Side-chain swaps in a nanobody against the BRCT domain of Mycobacterium leprae DNA ligase

The target is the BRCT domain of DNA ligase from Mycobacterium leprae: SVLPTCEGLTIVVTGSLAGFSRDDAKEAIVARGGKVAGSVSKKIAYVVVGDLPGYKYDKAVELGVPILNEDGFRLLLEQGPPVQQVVD

The starting nanobody, numbered sequentially along its chain, was: QVQLVESGGGLVQAGGSLRLSCAASGFDISVWRMEWYRQAPGKEREGVAVLSEYGHGTRYADSVKGRFTISRDNAKNTVYLQMNSLKPEDTAVYYCNVWKELEDPDDLEYWGQGTQVTVSA

A model of the two together, with the target as the first chain:
Amino acid sequence: SVLPTCEGLTIVVTGSLAGFSRDDAKEAIVARGGKVAGSVSKKIAYVVVGDLPGYKYDKAVELGVPILNEDGFRLLLEQGPPVQQVVD
Amino acid sequence: QVQLVESGGGLVQAGGSLRLSCAASGFDISVWRMEWYRQAPGKEREGVAVLSEYGHGTRYADSVKGRFTISRDNAKNTVYLQMNSLKPEDTAVYYCNVWKELEDPDDLEYWGQGTQVTVSA
């Protein structure tokens, strides 16, 4: 089984990822406790942006929703949301 | 009825060319994102080529860049993959995939059945 690294997160995927088909990306998110949405709103945790993204990328920028590239998406799947770095 | 039918696969010698076709029925592909994927035995499926929505951009896997070209003919409602300078490592089942981003509730996505490409030394 996989760790629930996406638990409680609703995620939008736009554009084309090199290592995931659209179905692969959706399945990876769901397997880790996340949800995939079709619309970008302020309640979306992340928008994953592949190559040649669609209009959903523009909406994410407009609404200030956090954006992940494919490497960031892989880290999210593996480790969950980033932990804030501790400063002295 | 929505259907994607791939054709054009087969056996070809290294250095040769093939053109794969993916004919769509039941919907108009002109505004859809069109992608080709391939899967060799024992390997993960990998993206090969992308033609973006409205046909504005293309992207290719590094392993095929300069050798493969994705295109479409809107009048024939068909997507193509022109494969030149074929190598044995291009041997795989090739799948066409089309999808269209929608607002809620869901995106639409369709897959072809796959077509075998075998490149002999």

All structures and binding changes described here came from computer predictions, and none was measured in the lab.

The first candidate carried E101S in the nanobody's CDR3, and its predicted affinity was far lower. Glu101 had hydrogen bonded to the target's Thr14 and the backbone of Gly15, while resting against Thr14 and Lys56. With serine, the model could not place the nanobody reliably. A short, neutral side chain probably could not replace the reach and charge of glutamate. The starting design remained the parent sequence.

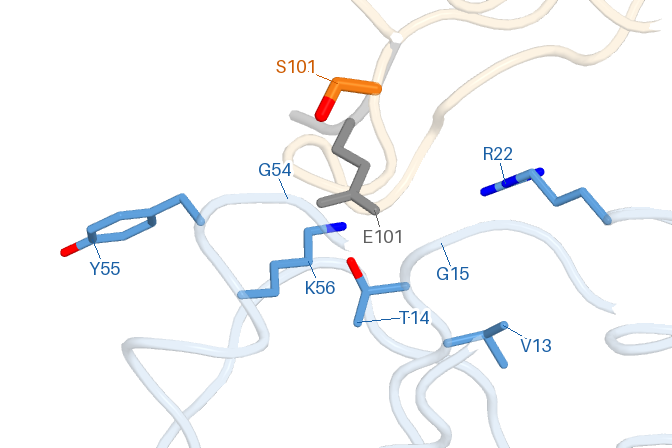
E101S, with the old side chain in gray, the new one in orange and target residues, including Thr14, Gly15 and Lys56, in blue. Dashes in these pictures mark polar contacts in a single prediction; the discussion ignores those that don't recur across predictions.

E46W, in the framework, was predicted to strengthen binding. Glu46 had made no lasting contact, whereas tryptophan lay against the target's Ala18 and Gly19. Such small residues leave backbone exposed for a flat ring to cover, which may have helped in this background. Other contacts shifted too, with the nanobody's Pro105 reaching target Ala37 and its Trp111 losing a hydrogen bond to Asp23, so the ring's packing may not have been the whole explanation. This became the parent sequence.

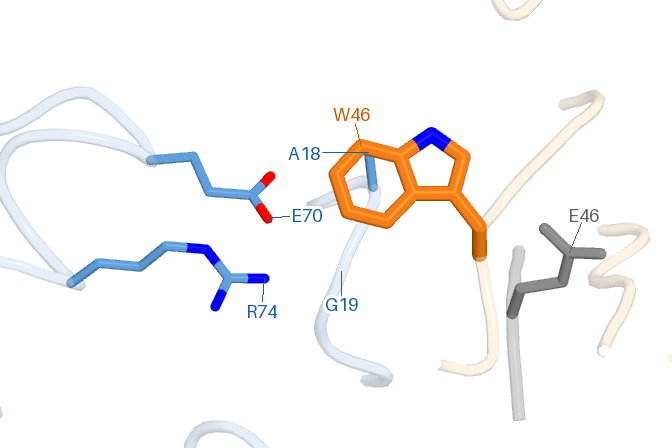
E46W beside target residues Ala18, Gly19, Glu70 and Arg74.

Next came three CDR3 swaps, W99L, D107E and E109Q, and computed binding went up. Leu99 kept the tryptophan's contact with the target's Arg22 but gave up Gly15. Asp107 had formed salt bridges with target Arg22 and Lys26, and the longer glutamate reached Lys56 as well. Glu109 had held its negative charge close to the target's Asp23, whereas neutral glutamine hydrogen bonded to that residue. Less repulsion and better charge pairing were both plausible contributors, though no swap could be credited individually. All three were carried forward.

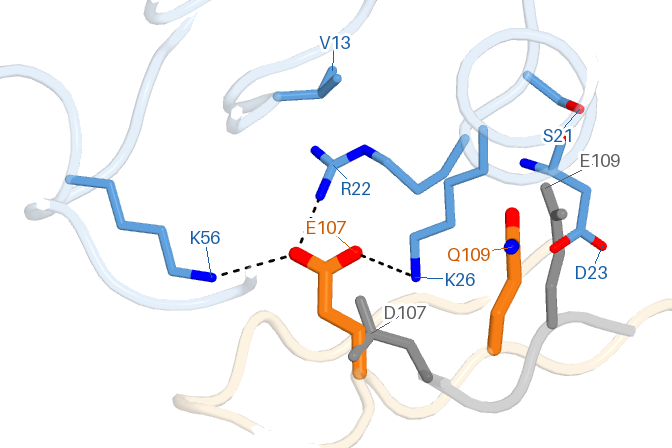
D107E and E109Q with target residues Arg22, Asp23, Lys26 and Lys56.

A candidate combining G47Y in the framework with E107Q in CDR3 was predicted to bind more weakly. Tyr47 preserved glycine's backbone hydrogen bond with target Ala18, packed against that residue and added a hydrogen bond to Asp51. Gln107 found polar contacts with the target's Arg22, Lys26 and Ala37, but without a charge it could not keep the salt bridges. The nanobody's Glu101 also lost its bond to target Gly15. The new contacts may have been a poor trade for the charge pairs, although the bulky tyrosine could also have been responsible. The parent sequence was kept.

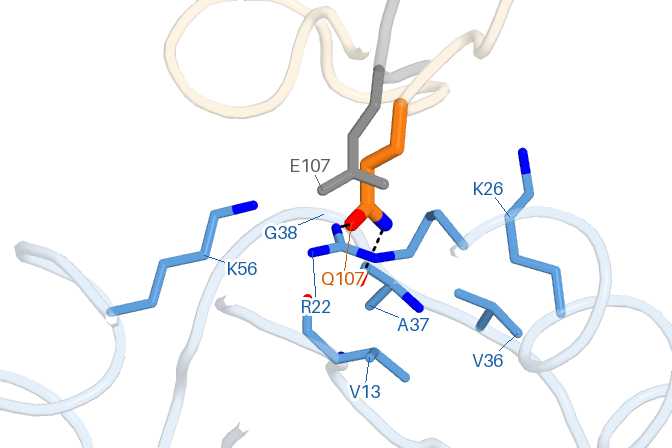
E107Q among target residues Arg22, Lys26, Ala37, Gly38 and Lys56.

With L102E, E103D and E107D, all in CDR3, predicted affinity stayed about the same. Position 102 bonded to the target's Lys56 through its backbone, which glutamate could do as well as leucine. Asp103 retained the hydrogen bond to target Tyr55 and added a backbone bond to Ser39. Asp107 still paired with the target's Arg22 and Lys56, though no longer with Lys26. The loop seemed to tolerate shorter acids in this combination, but the swaps were not adopted.

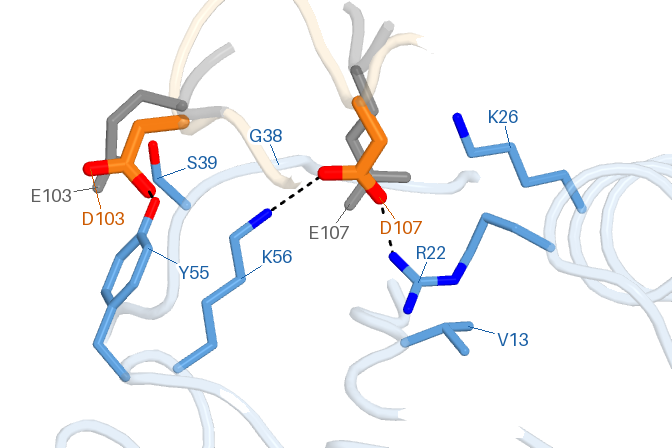
E107D and E103D with target residues Arg22, Lys26, Ser39, Tyr55 and Lys56.

Pairing W46Y in the framework with S52D in CDR2 left computed binding essentially unchanged. Tyrosine covered the target's Ala18 and Gly19 as tryptophan had, and Asp52 touched target Leu52 just as serine had. One aromatic ring had replaced another, and one small polar residue another, which fit the preserved contacts. The parent sequence stayed as it was.

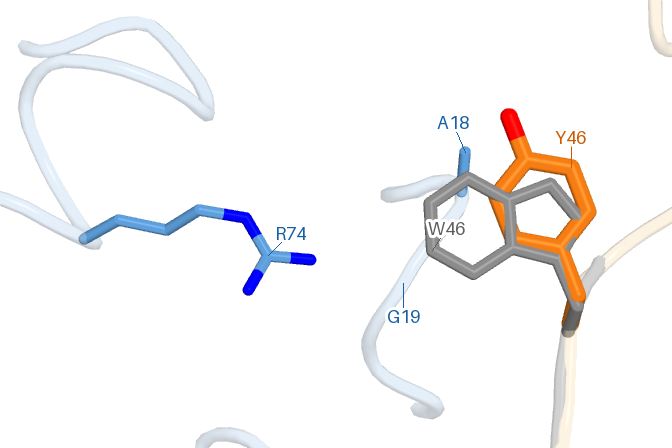
W46Y next to target residues Ala18, Gly19 and Arg74.

S52I in CDR2 together with E103R in CDR3 was expected to give a much weaker binder. In the parent sequence, Ser52 had touched the target's Leu52 and Glu103 had hydrogen bonded to Tyr55. The candidate had no dependable bound structure, so any explanation was tentative. Branched isoleucine might have crowded the target's leucine, or arginine might have been unwelcome in a loop facing a basic surface. Both swaps were discarded.

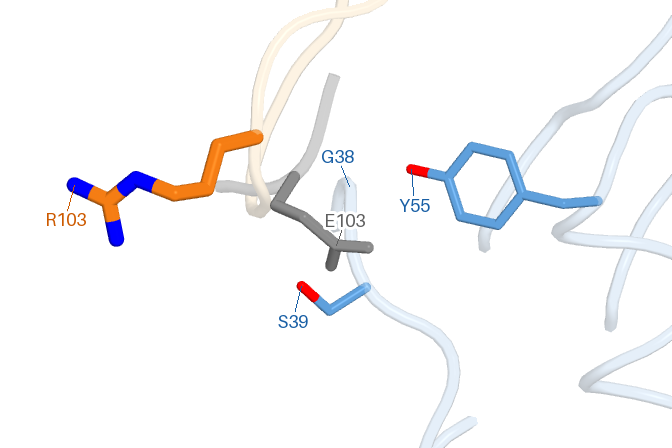
E103R, with the variant laid onto the earlier design's pose, near target residues Gly38, Ser39 and Tyr55.

The candidate with G47S in the framework and P105E in CDR3 was predicted to bind more tightly. Ser47 kept the backbone hydrogen bond to target Ala18 and added a little packing against it. Pro105 had lacked a steady partner, while Glu105 bonded through its backbone to the target's Lys56, even as the nanobody's Glu107 lost its salt bridge to that lysine. Replacing proline frees the backbone and may have let the loop settle differently, but either swap could have supplied the gain. This became the new parent sequence.

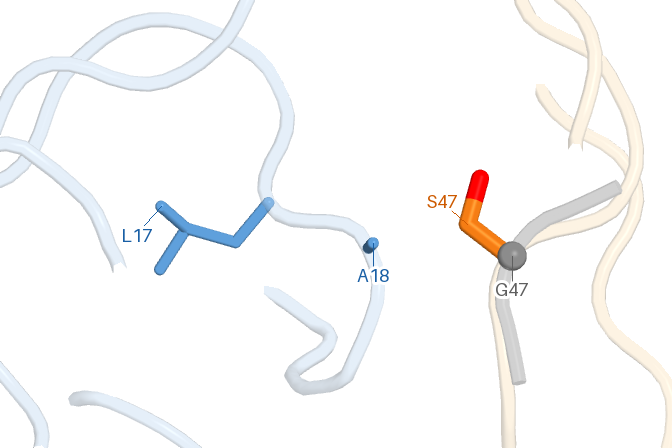
G47S beside target residues Leu17 and Ala18.

Computed binding went down with S52G in CDR2 plus L99G and E105R in CDR3. Gly52 only grazed the target's Leu52, and Gly99 lost leucine's packing against Arg22. Arg105 kept the backbone bond to target Lys56 despite the reversed charge. Meanwhile, the nanobody's Arg33 in CDR1 lost contacts with the target's Gly15, Ser16 and Asp51 and ended up near the like-charged Arg22. Removing side chains may have deprived the interface of support, though the added positive charge could have contributed. The swaps were dropped.

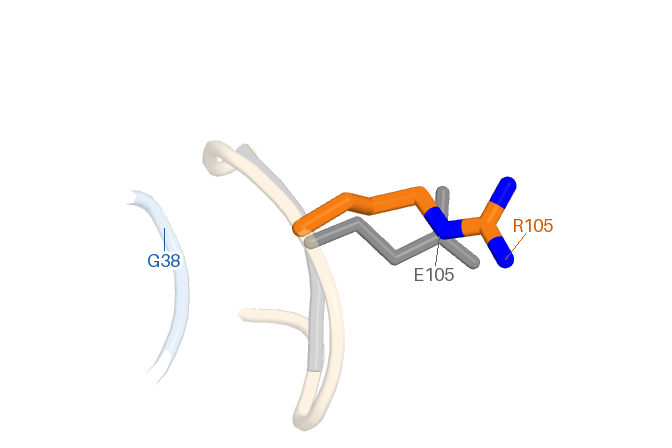
E105R near target residue Gly38.

E101R alone gave lower predicted affinity. The CDR3 glutamate had hydrogen bonded to the target's Thr14 and Gly15 and, in this parent sequence, formed a salt bridge with Arg22. Arginine did none of this and merely brushed Tyr55, while neighboring Leu102 lost its backbone bond to target Lys56. Taken with the earlier serine result, this suggested that the site favored an acid able to reach these partners, and that length alone was insufficient. Glu101 was retained.

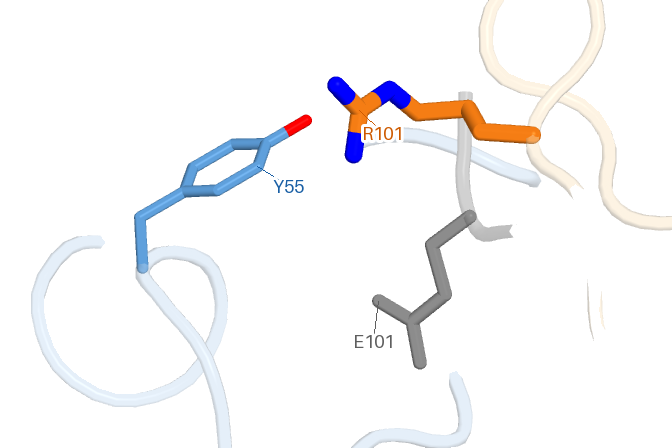
E101R near target Tyr55, with the old binder laid onto the new pose.

Another single CDR3 swap, L99R, was predicted to weaken binding. Arginine still packed against the target's Arg22, as leucine had, and gained hydrogen bonds to Ser16 and the Gly15 backbone. However, it placed a positive charge beside Arg22, and the salt bridges from nanobody Glu101 to Arg22 and from Glu107 to Lys26 disappeared. The disturbed charge pairing probably outweighed the extra hydrogen bonds, and Leu99 stayed.

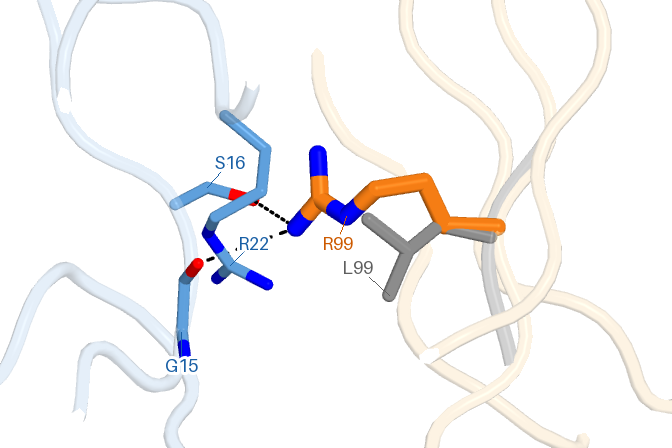
L99R with target residues Gly15, Ser16 and Arg22.

For W46S in the framework, S52Q in CDR2 and Q109H in CDR3, predicted affinity was far lower. The original residues had touched separate parts of the target: Trp46 at Ala18 and Gly19, Ser52 at Leu52, and Gln109 at Asp23. The model found no convincing placement for the candidate, so contacts could not identify the cause. This was the second large loss involving a bigger residue at nanobody position 52, hinting at limited room, but both cases included other swaps. The parent sequence was unchanged.

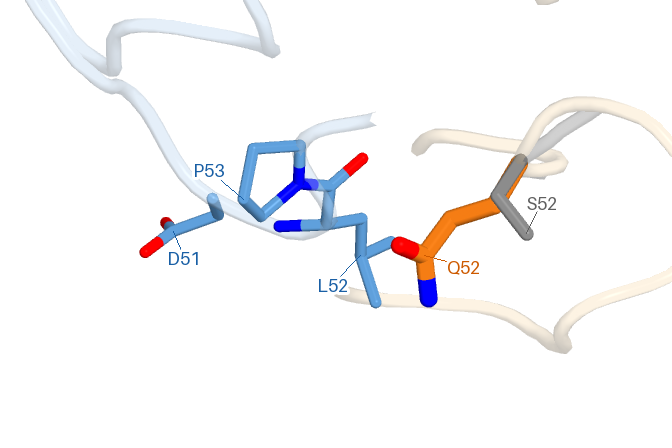
S52Q, with the variant laid onto the earlier design's pose, near target residues Asp51, Leu52 and Pro53.

Combining framework W46R with E105G and D106S in CDR3 produced what was expected to be a weaker binder. Arg46 gave up the packing on the target's Ala18 and Gly19 and brought its charge near Arg74. Gly105 lost the backbone bond to target Lys56, and Ser106 had no stable contact where aspartate had made only glancing ones. The nanobody's Glu101 also lost its bond to target Gly15. Repulsion at position 46 and a more flexible, less acidic loop were both reasonable suspects. None of these swaps was kept.

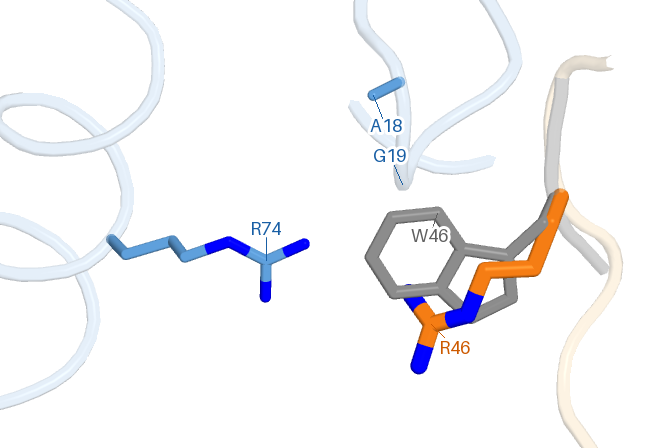
W46R with target residues Ala18, Gly19 and Arg74.

Framework W46E, joined by L102Y and E107D in CDR3, was predicted to bind more weakly. Glu46 scarcely reached the target's Ala18, so the ring's packing was gone. The backbone of Tyr102 bonded to target Tyr55 instead of Lys56. Asp107 kept the salt bridge to the target's Arg22 but lost its packing there and exchanged Lys26 for Lys56. With changes at several sites, this candidate alone could not show which mattered, and it was set aside.

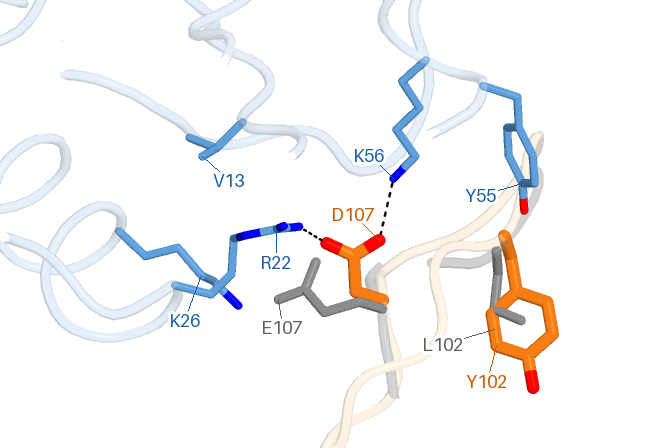
E107D and L102Y with target residues Arg22, Lys26, Tyr55 and Lys56.

When W46E was made by itself, computed binding hardly moved. Glutamate again made only marginal contact with target Ala18, in place of tryptophan's packing on Ala18 and Gly19. The contacts did not explain why tryptophan had helped earlier yet was dispensable now, though the intervening swaps may have reduced its importance. The result also pointed to the CDR3 swaps as the likelier cause of the preceding loss. Trp46 remained in the parent sequence.

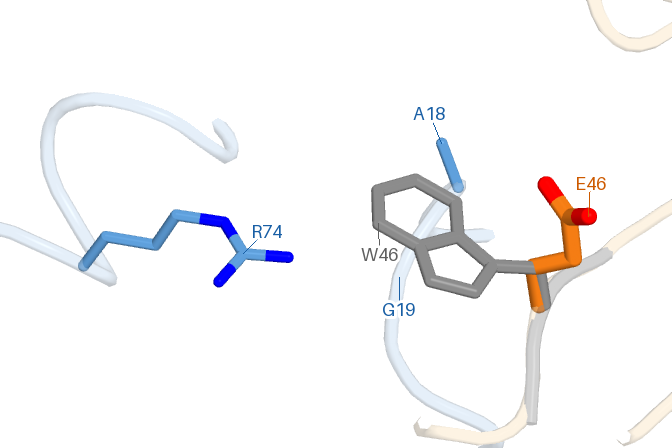
W46E on its own, beside target residues Ala18, Gly19 and Arg74.

W46E accompanied by Q109D in CDR3 was predicted to weaken binding greatly. Glu46 once more barely met the target's Ala18. Asp109 replaced glutamine's hydrogen bond to target Asp23 with a close approach between negative charges, and the nanobody's Leu102 lost its backbone bond to Lys56. Because W46E alone had made little difference, Q109D was the likely cause, probably through repulsion. That agreed with the earlier predicted gain when an acid left this position, and the candidate was rejected.

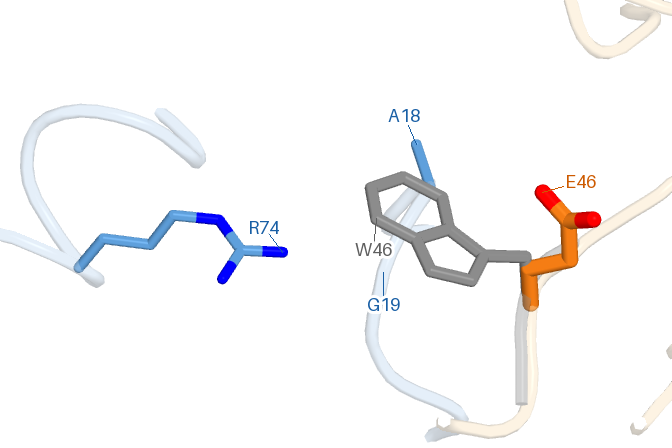
W46E in the candidate also carrying Q109D, with target residues Ala18, Gly19 and Arg74.

With S47T in the framework, E53N in CDR2 and D106N in CDR3, computed binding went down. Thr47 kept serine's contacts with target Ala18 and added a hydrogen bond to the Leu17 backbone. Asn53 lost glutamate's faint contact with the target's Leu52, while Asn106, replacing a loosely engaged aspartate, bonded to the Gly38 backbone. These contacts did not account for the decline. Removing two negative charges may have reduced longer-range attraction to the target's basic residues, but that was not tested separately. The parent sequence was retained.

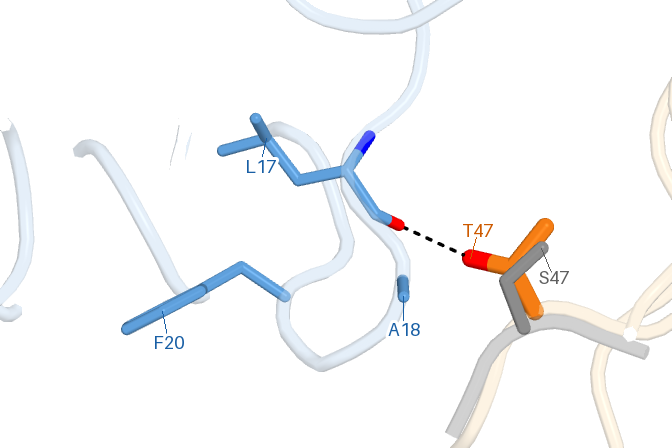
S47T beside target residues Leu17, Ala18 and Phe20.

The best design overall carried E46W, G47S, W99L, P105E, D107E and E109Q. It had a confidently modelled interface and far higher predicted affinity than the starting nanobody. Its sequence was: QVQLVESGGGLVQAGGSLRLSCAASGFDISVWRMEWYRQAPGKERWSVAVLSEYGHGTRYADSVKGRFTISRDNAKNTVYLQMNSLKPEDTAVYYCNVLKELEDEDELQYWGQGTQVTVSA

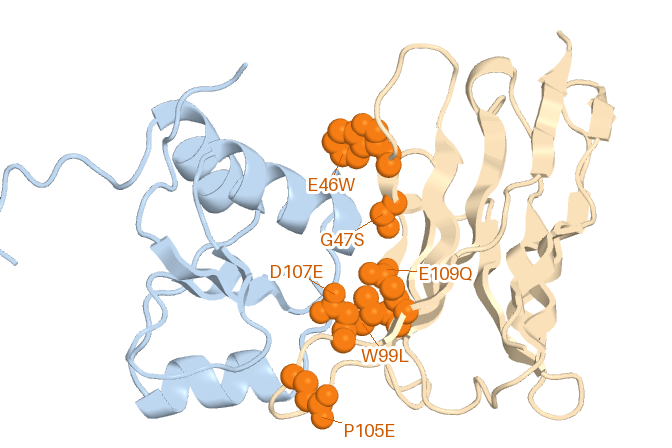
The whole final complex, with the target in pale blue, the nanobody in pale orange and side chains that differ from the start as orange spheres.

For this target, the predictions favored an acidic CDR3 facing Arg22, Lys26 and Lys56. The clearest preference was for glutamate at nanobody position 101, reaching the target's Thr14, Gly15 and Arg22. An acid at 107 and uncharged leucine at 99 complemented it, while Glu103 engaged target Tyr55 and the backbones of 102 and 105 held Lys56. Position 109 faced the target's acidic Asp23 and fared best with a neutral hydrogen bond donor, glutamine.

Outside CDR3, the models suited small residues at nanobody position 47, against target Ala18, and at 52, against target Leu52. An aromatic ring at 46 helped early but was later optional. The rest of the interface was never varied: the nanobody's Arg33, Glu35 and Val50 gathered around target Ser16, Tyr37 and Trp111 rested on Ser21, and Arg45 and Arg59 paired with Asp24 and Asp51, respectively.

The predictions argued against arginine at nanobody positions 99 and 101, serine at 101 and an acid at 109. With less certainty, since other swaps were involved, they also disfavored bulk at 52, arginine at 46 and stripping negative charge from the rest of CDR3. Extra hydrogen bonds repeatedly failed to raise predicted affinity when charge matching was sacrificed.